# Interface edits in a minibinder against Escherichia coli YbcJ

The target was YbcJ, a putative RNA-binding protein from Escherichia coli. The site spanned an N-terminal strand, helical surface and adjoining loops, and mixed hydrophobic, polar and charged residues.

Target sequence: MATFSLGKHPHVELCDLLKLEGWSESGAQAKIAIAEGQVKVDGAVETRKRCKIVAGQTVSFAGHSVQVVA

Starting binder, 75 residues: SFMREIKRPVYWRKEDGRPEEAARLALELLGPEEIIAVVRALFIDDDDDADRLERVVRNSGREEVYREIVRFIRA

Here is the predicted structure of the unmutated complex.
């Protein structure tokens, strides 16, 4: 499983995580994918594009997944 | 990948309220096409804004590019 490290930051917003991982080509595409229910957090659909993702959570989209870690 | 690794420090500087540092970092580490790709991916939702970024990066000096990047981060 790929990982995304928060370093010293407390969280990352869901739409920004998609952009940072390169799973979307743009912020608009990331927001649309989330709003349409294509993104899961810990196995459950998440539609809030600014949802704060913290260490221990797993995000998946379009066959990609990443575990967020400290 | 190099692009994935470069996006993170630029992004975090913006989140920490340091847009000038984010822009300087992008200019220090990236060539013109990489700047376009990173800034578009992280900070631009609109195709007209993307076209404007490309024009400035490809046709302008580093100071103008810096100011344009700062403007997009702050928008």
């Amino acid at each position: 499983m790929a990982t995304f490290s928060l370093g010293k930051h407390p969280h990352v917003e869901l739409c920004d995580l998609l952009k940072l991982e390169g799973w979307s080509e743009s912020g608009a595409q990331a927001k649309i994918a989330i709003a349409e229910g294509q993104v899961k957090v810990d196995g459950a659909v998440e539609t809030r594009k600014r949802c704060k993702i913290v260490a221990g959570q797993t995000v998946s989209f379009a066959g990609h997944s990443v575990q967020v870690v400290a | 990948s190099f692009m994935r690794e470069i996006k993170r420090p630029v992004y975090w500087r913006k989140e920490d309220g340091r847009p000038e540092e984010a822009a300087r970092l992008a200019l220090e580490l990236l060539g013109p096409e990489e700047i376009i790709a990173v800034v578009r991916a992280l900070f631009i939702d609109d195709d007209d804004d993307a076209d404007r970024l490309e024009r400035v990066v490809r046709n302008s000096g580093r100071e103008e590019v810096y100011r344009e990047i700062v403007r997009f981060i702050r928008a």

All structures and binding changes described here were predicted computationally, and none was observed experimentally. Target residues are marked as such; all others belong to the binder.

Initially, binder helix 1 lay across target F4, H9, V12 and L20, while L42 in helix 3 met target K19 and L20, and loop residue D45 reached target G27, A28 and K31. Each variant was made from, and compared with, the incumbent, meaning the best design so far. Edits were carried forward only when a variant became the incumbent.

## Variant 1: K7->R, G31->S

The predicted annotation for K7->R with G31->S was affinity-reducing. In helix 1, arginine preserved lysine's hydrogen bond to the target K19 backbone and its contact with target L20. Loop position 31 stayed off the interface. Y11 lost contact with target V12, but other contacts formed, leaving no clear explanation.

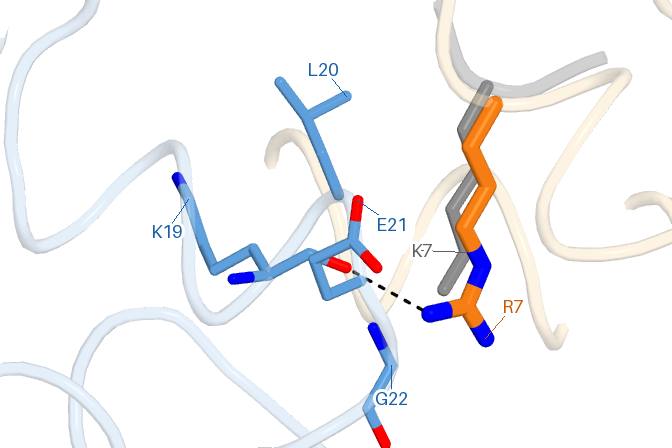
K7->R, with the old side chain in gray, the new one in orange and target K19, L20, E21 and G22 in blue. Only one of the repeated predictions is pictured each time, with dashes for its possible hydrogen bonds; some don't hold up in repeat predictions, and the text doesn't count them.

## Variant 2: W12->S, D45->W

After W12->S and D45->W, the binder was predicted to bind far more loosely. W12 in helix 1 had rested against target F4, H9 and V12, while D45 had paired with target K31 and hydrogen-bonded to the target A28 backbone. No reliable bound arrangement emerged. Losing either the aromatic surface or the carboxylate could have been responsible.

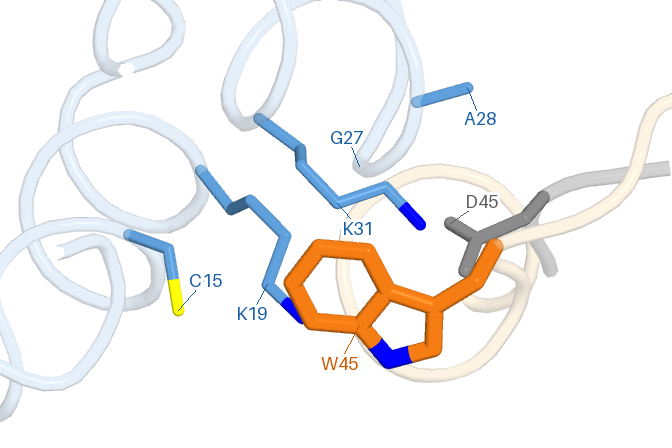
D45->W near target G27, A28 and K31.

## Variant 3: R8->Q, E54->R

With R8->Q and E54->R, modelled affinity was roughly retained from the incumbent. Glutamine in helix 1 stayed against target F4 but gave up arginine's salt bridge to target E21, suggesting that this pairing was dispensable here. Position 54 in helix 4 made no lasting target contact.

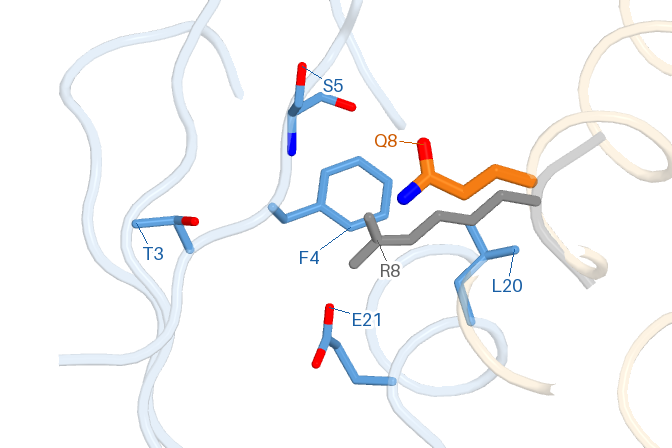
R8->Q beside target F4 and E21.

## Variant 4: K7->R, R8->Q

Our model estimated that K7->R with R8->Q diminished binding. The backbone hydrogen bond from position 7 moved from target K19 to target L20, and position 8 lost its salt bridge. Y11 and W12 both lost contact with target V12, and W12 with target F4, so poorer seating of the aromatic rings may have contributed.

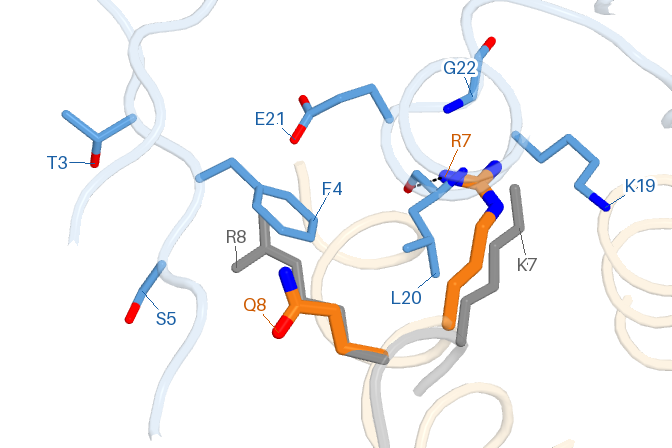
K7->R and R8->Q with target F4, K19, L20 and E21.

## Variant 5: K7->Y, P9->A, P19->S, G61->P

When we introduced K7->Y, P9->A, P19->S and G61->P, the prediction was looser binding. Tyrosine only grazed target K19 and L20, lacking lysine's backbone hydrogen bond, and D45 lost its pairing with target K31. Positions 9 (helix 1), 19 (helix 2) and 61 (a loop) lay off the interface, although they could have affected the fold.

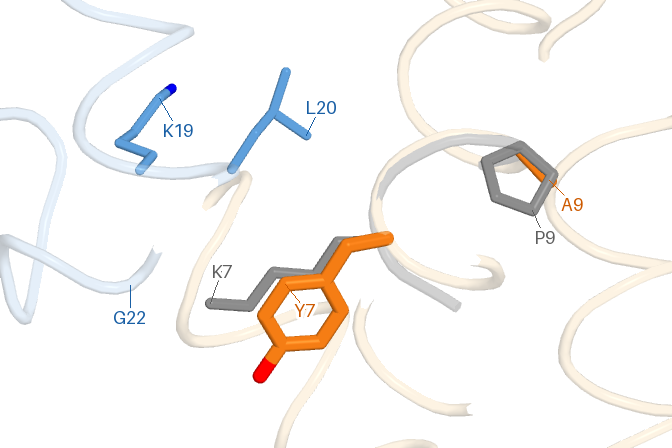
K7->Y and P9->A with target K19, L20 and G22.

## Variant 6: K7->R, R8->Q, P9->Q, G31->S

When introduced together, K7->R, R8->Q, P9->Q and G31->S greatly improved predicted binding, and this variant became the incumbent. R7 now hydrogen-bonded to the backbones of both target K19 and L20, as its branched guanidinium group allows. Q8 stayed against target F4, and L42 gained packing with target K19.

Neither Q9 nor S31 steadily touched the target. Replacing proline may have regularized helix 1, yet P9->A had not rescued variant 5, and K7->R had fared worse with either R8->Q or G31->S alone. The gain could be assigned only to the combination.

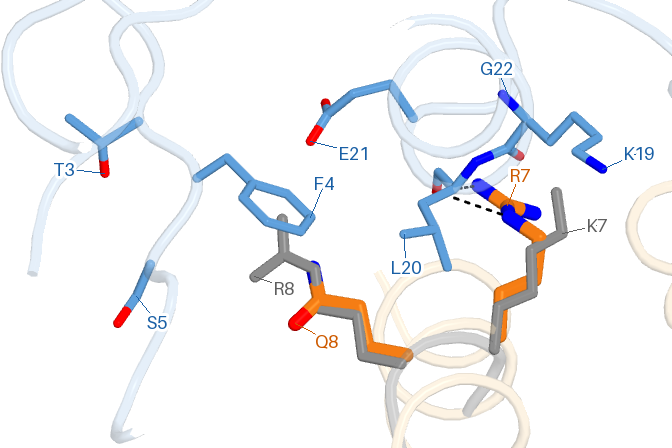
K7->R and R8->Q beside target F4, K19, L20 and E21.

## Variant 7: I44->V, V65->I

The computed annotation for I44->V with V65->I was approximately affinity-neutral. Loop residue 44 only skimmed target S26 and G27 in either form, so a shorter side chain probably sacrificed little. Position 65 in helix 5 remained outside the interface.

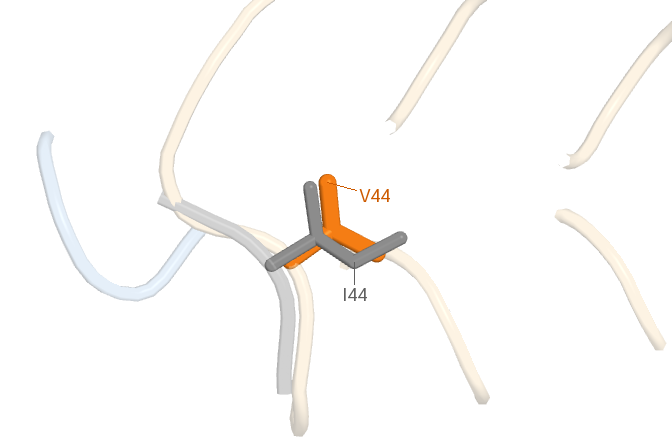
I44->V, with no target residue close enough to be drawn.

## Variant 8: W12->N, D45->F

After W12->N and D45->F, the binder was expected to bind far more loosely, and it could not be placed reliably on the target. Asparagine lacks the broad ring that had covered target F4, H9 and V12, and phenylalanine cannot form a salt bridge with target K31. As in variant 2, the effects were inseparable.

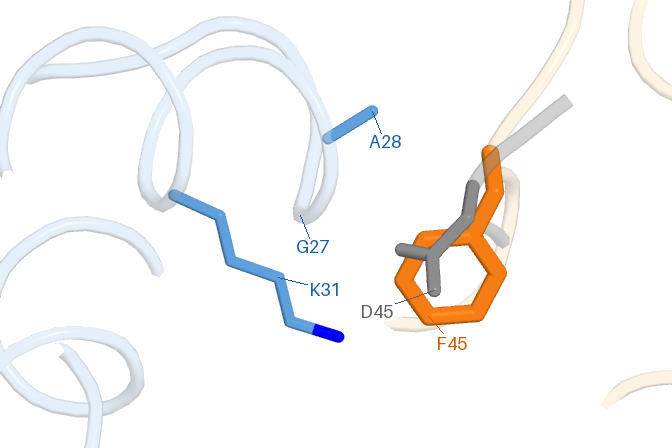
D45->F beside target G27, A28 and K31.

## Variant 9: R7->Y, A41->R

With R7->Y and A41->R, predicted affinity was slightly diminished versus the incumbent. Tyrosine lost the hydrogen bonds to the target K19 and L20 backbones, and L42 lost its packing with those residues. In helix 3, arginine extended alanine's marginal contact to lie against target K19 and G22, perhaps offsetting part of the loss.

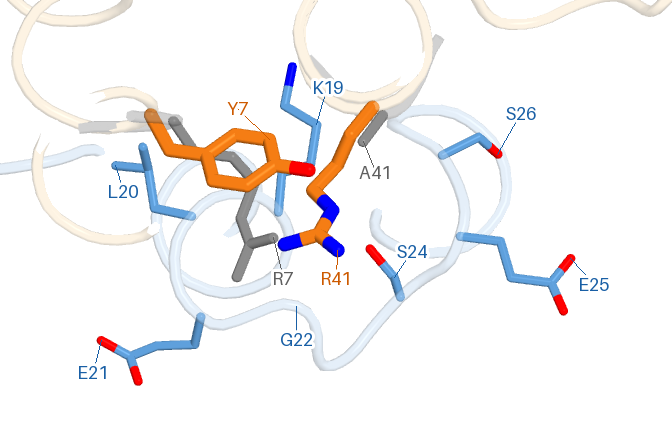
A41->R and R7->Y with target K19, L20, G22 and E25.

## Variant 10: R7->Y, Q8->R, A37->R, I69->L

Our model estimated that R7->Y, Q8->R, A37->R and I69->L together greatly diminished binding. Tyrosine kept contact with target L20 but lacked the backbone hydrogen bonds, and binder D16 lost its bond to target H9. R8 restored the salt bridge to target E21, apparently without compensating. Positions 37 (helix 3) and 69 (helix 5) had no persistent target contact.

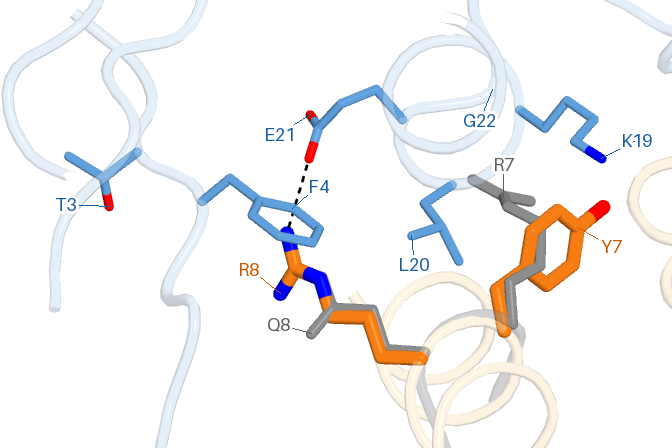
R7->Y and Q8->R near target F4, K19, L20 and E21.

## Variant 11: Q8->R, I44->L

When we introduced Q8->R and I44->L, the model showed looser binding. R8 gained bonds to target E21 and the target T3 backbone, and L44 formed a main-chain hydrogen bond with target G27. R4 lost its own bond to target T3. The arginines may have competed, but the contacts, mostly gains, did not readily explain the decline.

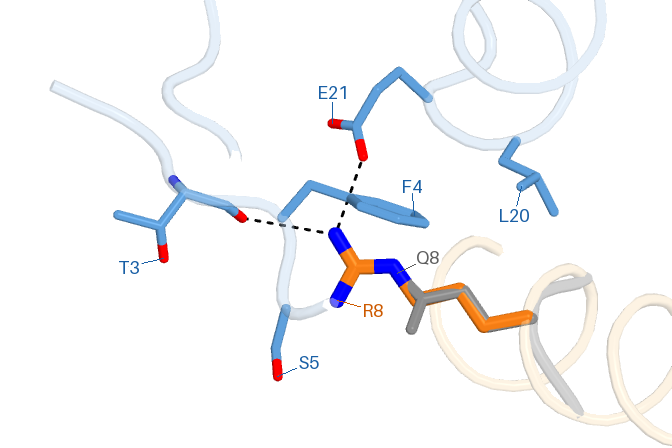
Q8->R beside target T3, F4 and E21.

## Variant 12: L29->R, I69->V

When introduced into this binder, L29->R and I69->V slightly improved predicted binding, giving a new incumbent. Neither position 29 in helix 2 nor position 69 in helix 5 engaged the target before or after, so the contacts did not account for this small gain.

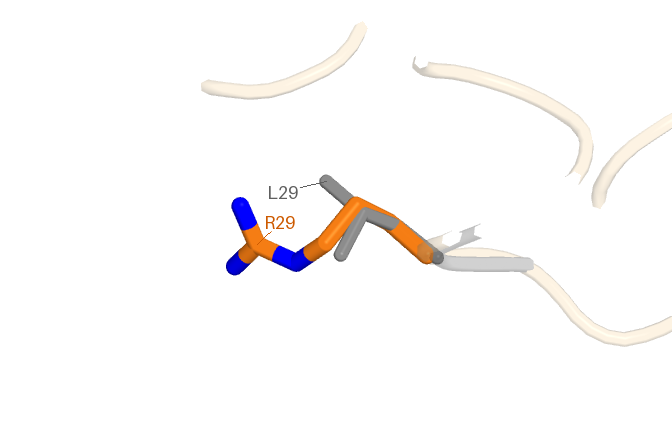
L29->R, with no target residue near enough to appear.

## Variant 13: W12->S, I44->S

The predicted annotation for W12->S with I44->S was strongly affinity-reducing, and no dependable complex was obtained. I44 had only brushed target S26 and G27, whereas W12 had covered target F4, H9 and V12. Loss of the indole ring was thus the likelier cause, although it was not tested alone.

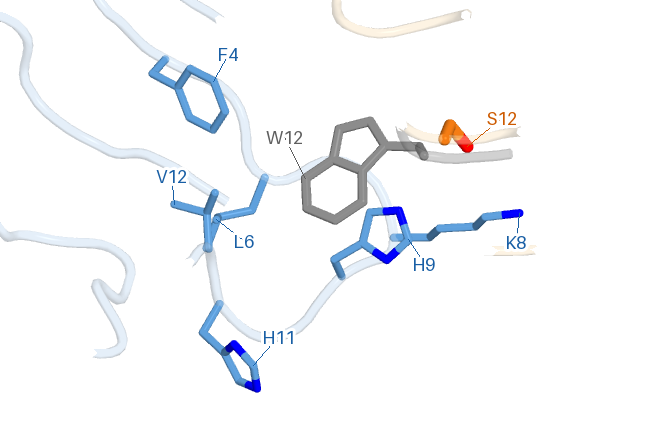
W12->S with target F4, L6, H9 and V12.

## Variant 14: R7->Y, V65->I

After R7->Y and V65->I, the binder was predicted to bind much more loosely. Arginine's backbone hydrogen bonds gave way to glancing contact with target K19 and L20, and binder D16 lost a salt bridge to target K8. V65->I had been tolerated in variant 7, which pointed toward the tyrosine.

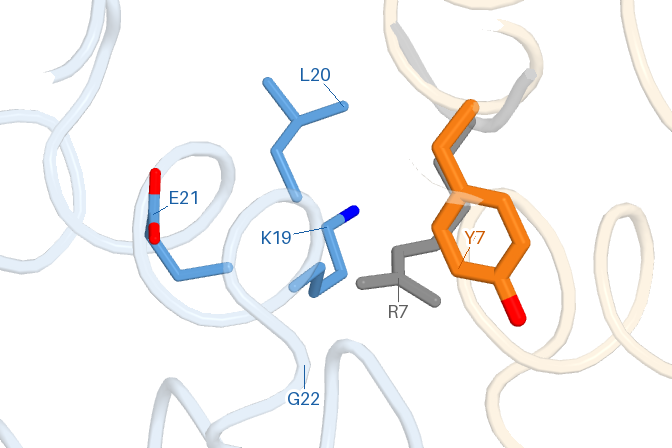
R7->Y beside target K19, L20, E21 and G22.

## Variant 15: E15->V, E54->R

With E15->V and E54->R, computed affinity improved slightly over the incumbent, which this variant replaced. E15 in helix 1 had held a negative charge near target D16. The uncharged valine only lightly touched target H9, so relief of repulsion was a plausible explanation. R54 made no stable target contact, but its contribution could not be excluded.

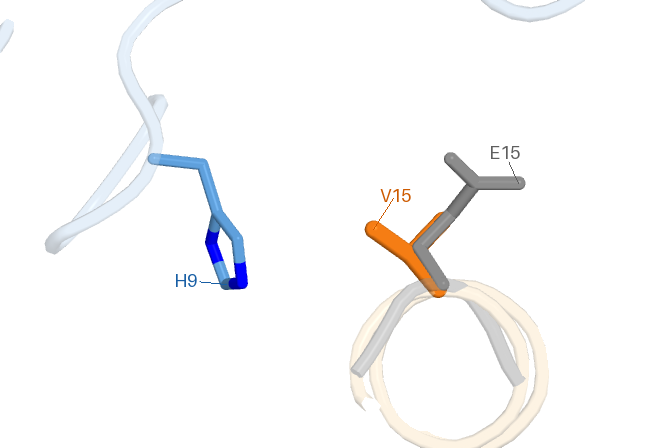
E15->V near target H9.

## Variant 16: R40->Y, D45->L

Our model estimated that R40->Y with D45->L diminished binding. In helix 3, tyrosine lay against target E25 and S26 but forfeited arginine's salt bridge to the former. Leucine stayed against target G27 without aspartate's bonds to target K31 and the target A28 backbone. Packing seemed a poor substitute for complementary charge on this polar edge.

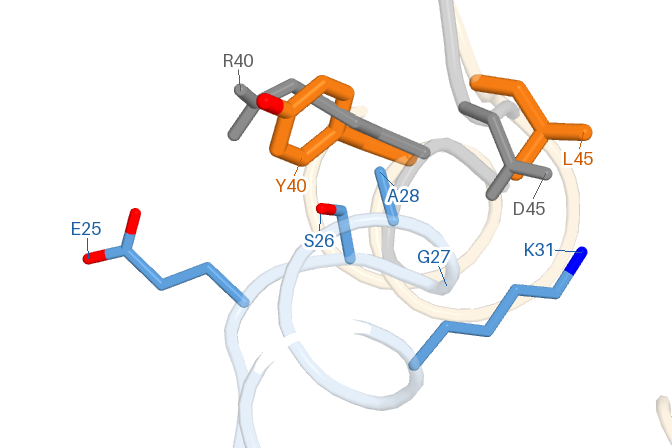
D45->L and R40->Y with target E25, S26, G27, A28 and K31.

## Variant 17: R7->Y, Q8->R, V56->I, S60->G

When we introduced R7->Y, Q8->R, V56->I and S60->G, looser binding was predicted. Tyrosine again lacked the bonds to the target backbone. R8 left target F4 and paired with target E21, while R4 lost its salt bridge to that glutamate, consistent with competition. Positions 56 (helix 4) and 60 (a loop) stayed off the interface.

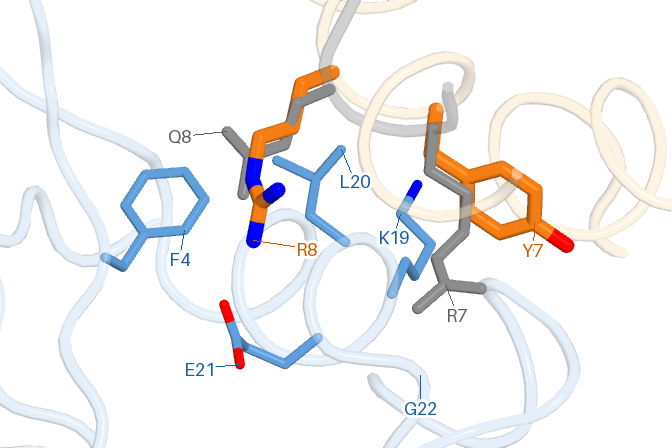
R7->Y and Q8->R with target F4, K19, L20 and E21.

## Variant 18: R7->Y, V15->I, I35->T, A37->P

When introduced together, R7->Y, V15->I, I35->T and A37->P severely impaired modelled binding, leaving no trustworthy bound structure. Besides removing the arginine that had bonded to target K19 and L20, they enlarged residue 15 near target H9 and altered two non-contacting positions in helix 3. Proline might have distorted that helix, but no single cause was isolated.

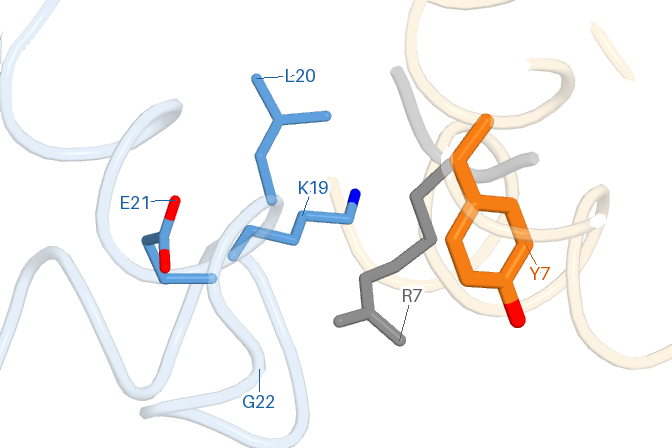
R7->Y with target K19, L20, E21 and G22.

## Variant 19: R7->Y, R54->K

The computed annotation for R7->Y with R54->K was strongly affinity-reducing. Tyrosine lost the backbone hydrogen bonds and scarcely reached target L20. R4 also lost its bond to target T3, and Q8 its contact with target F4. Because R54->K conserved charge outside the interface, position 7 was the more probable cause.

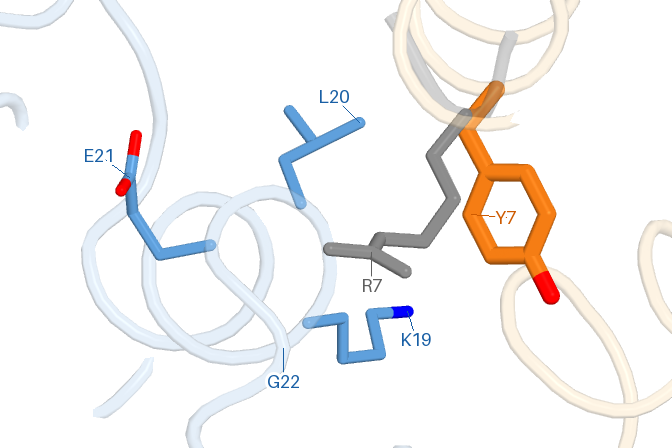
R7->Y near target K19, L20, E21 and G22.

## The final design and what the predictions favored

Variant 15 was the best design overall, with far better predicted binding than the start. It carried K7->R, R8->Q, P9->Q, E15->V, L29->R, G31->S, E54->R and I69->V.

Final sequence: SFMREIRQQVYWRKVDGRPEEAARLALERLSPEEIIAVVRALFIDDDDDADRLRRVVRNSGREEVYREVVRFIRA

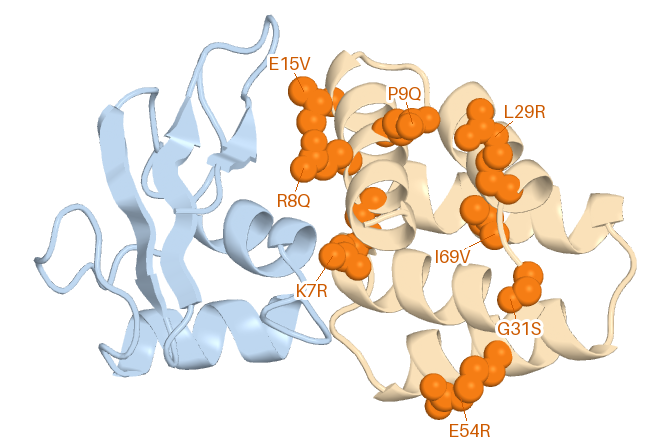
The whole final complex, with the target in pale blue, the binder in pale orange and side chains that differ from the start as orange spheres.

The predictions favored an aromatic core on helix 1, with W12 against target F4, H9 and V12, and Y11 against target V12 and L20 while hydrogen-bonding to target D16. Beside it, they favored a long hydrogen-bond donor at position 7 to reach the target K19 and L20 backbones. Arginine served best when accompanied by Q8, Q9 and S31. An uncharged residue 15 may have helped slightly.

Around this core, the favored design matched charges: R4 with target E21, binder D16 with target K8, R40 with target E25, and D45 with target K31. L42 added hydrophobic contact with target K19 and L20. R4, Y11, binder D16 and L42 were never edited, so their roles rested on modelled contacts alone.

The predictions disfavored every variant with tyrosine at position 7, a small polar residue at 12, a hydrophobic residue at 45 or arginine restored at 8, although each of these edits was always accompanied by others.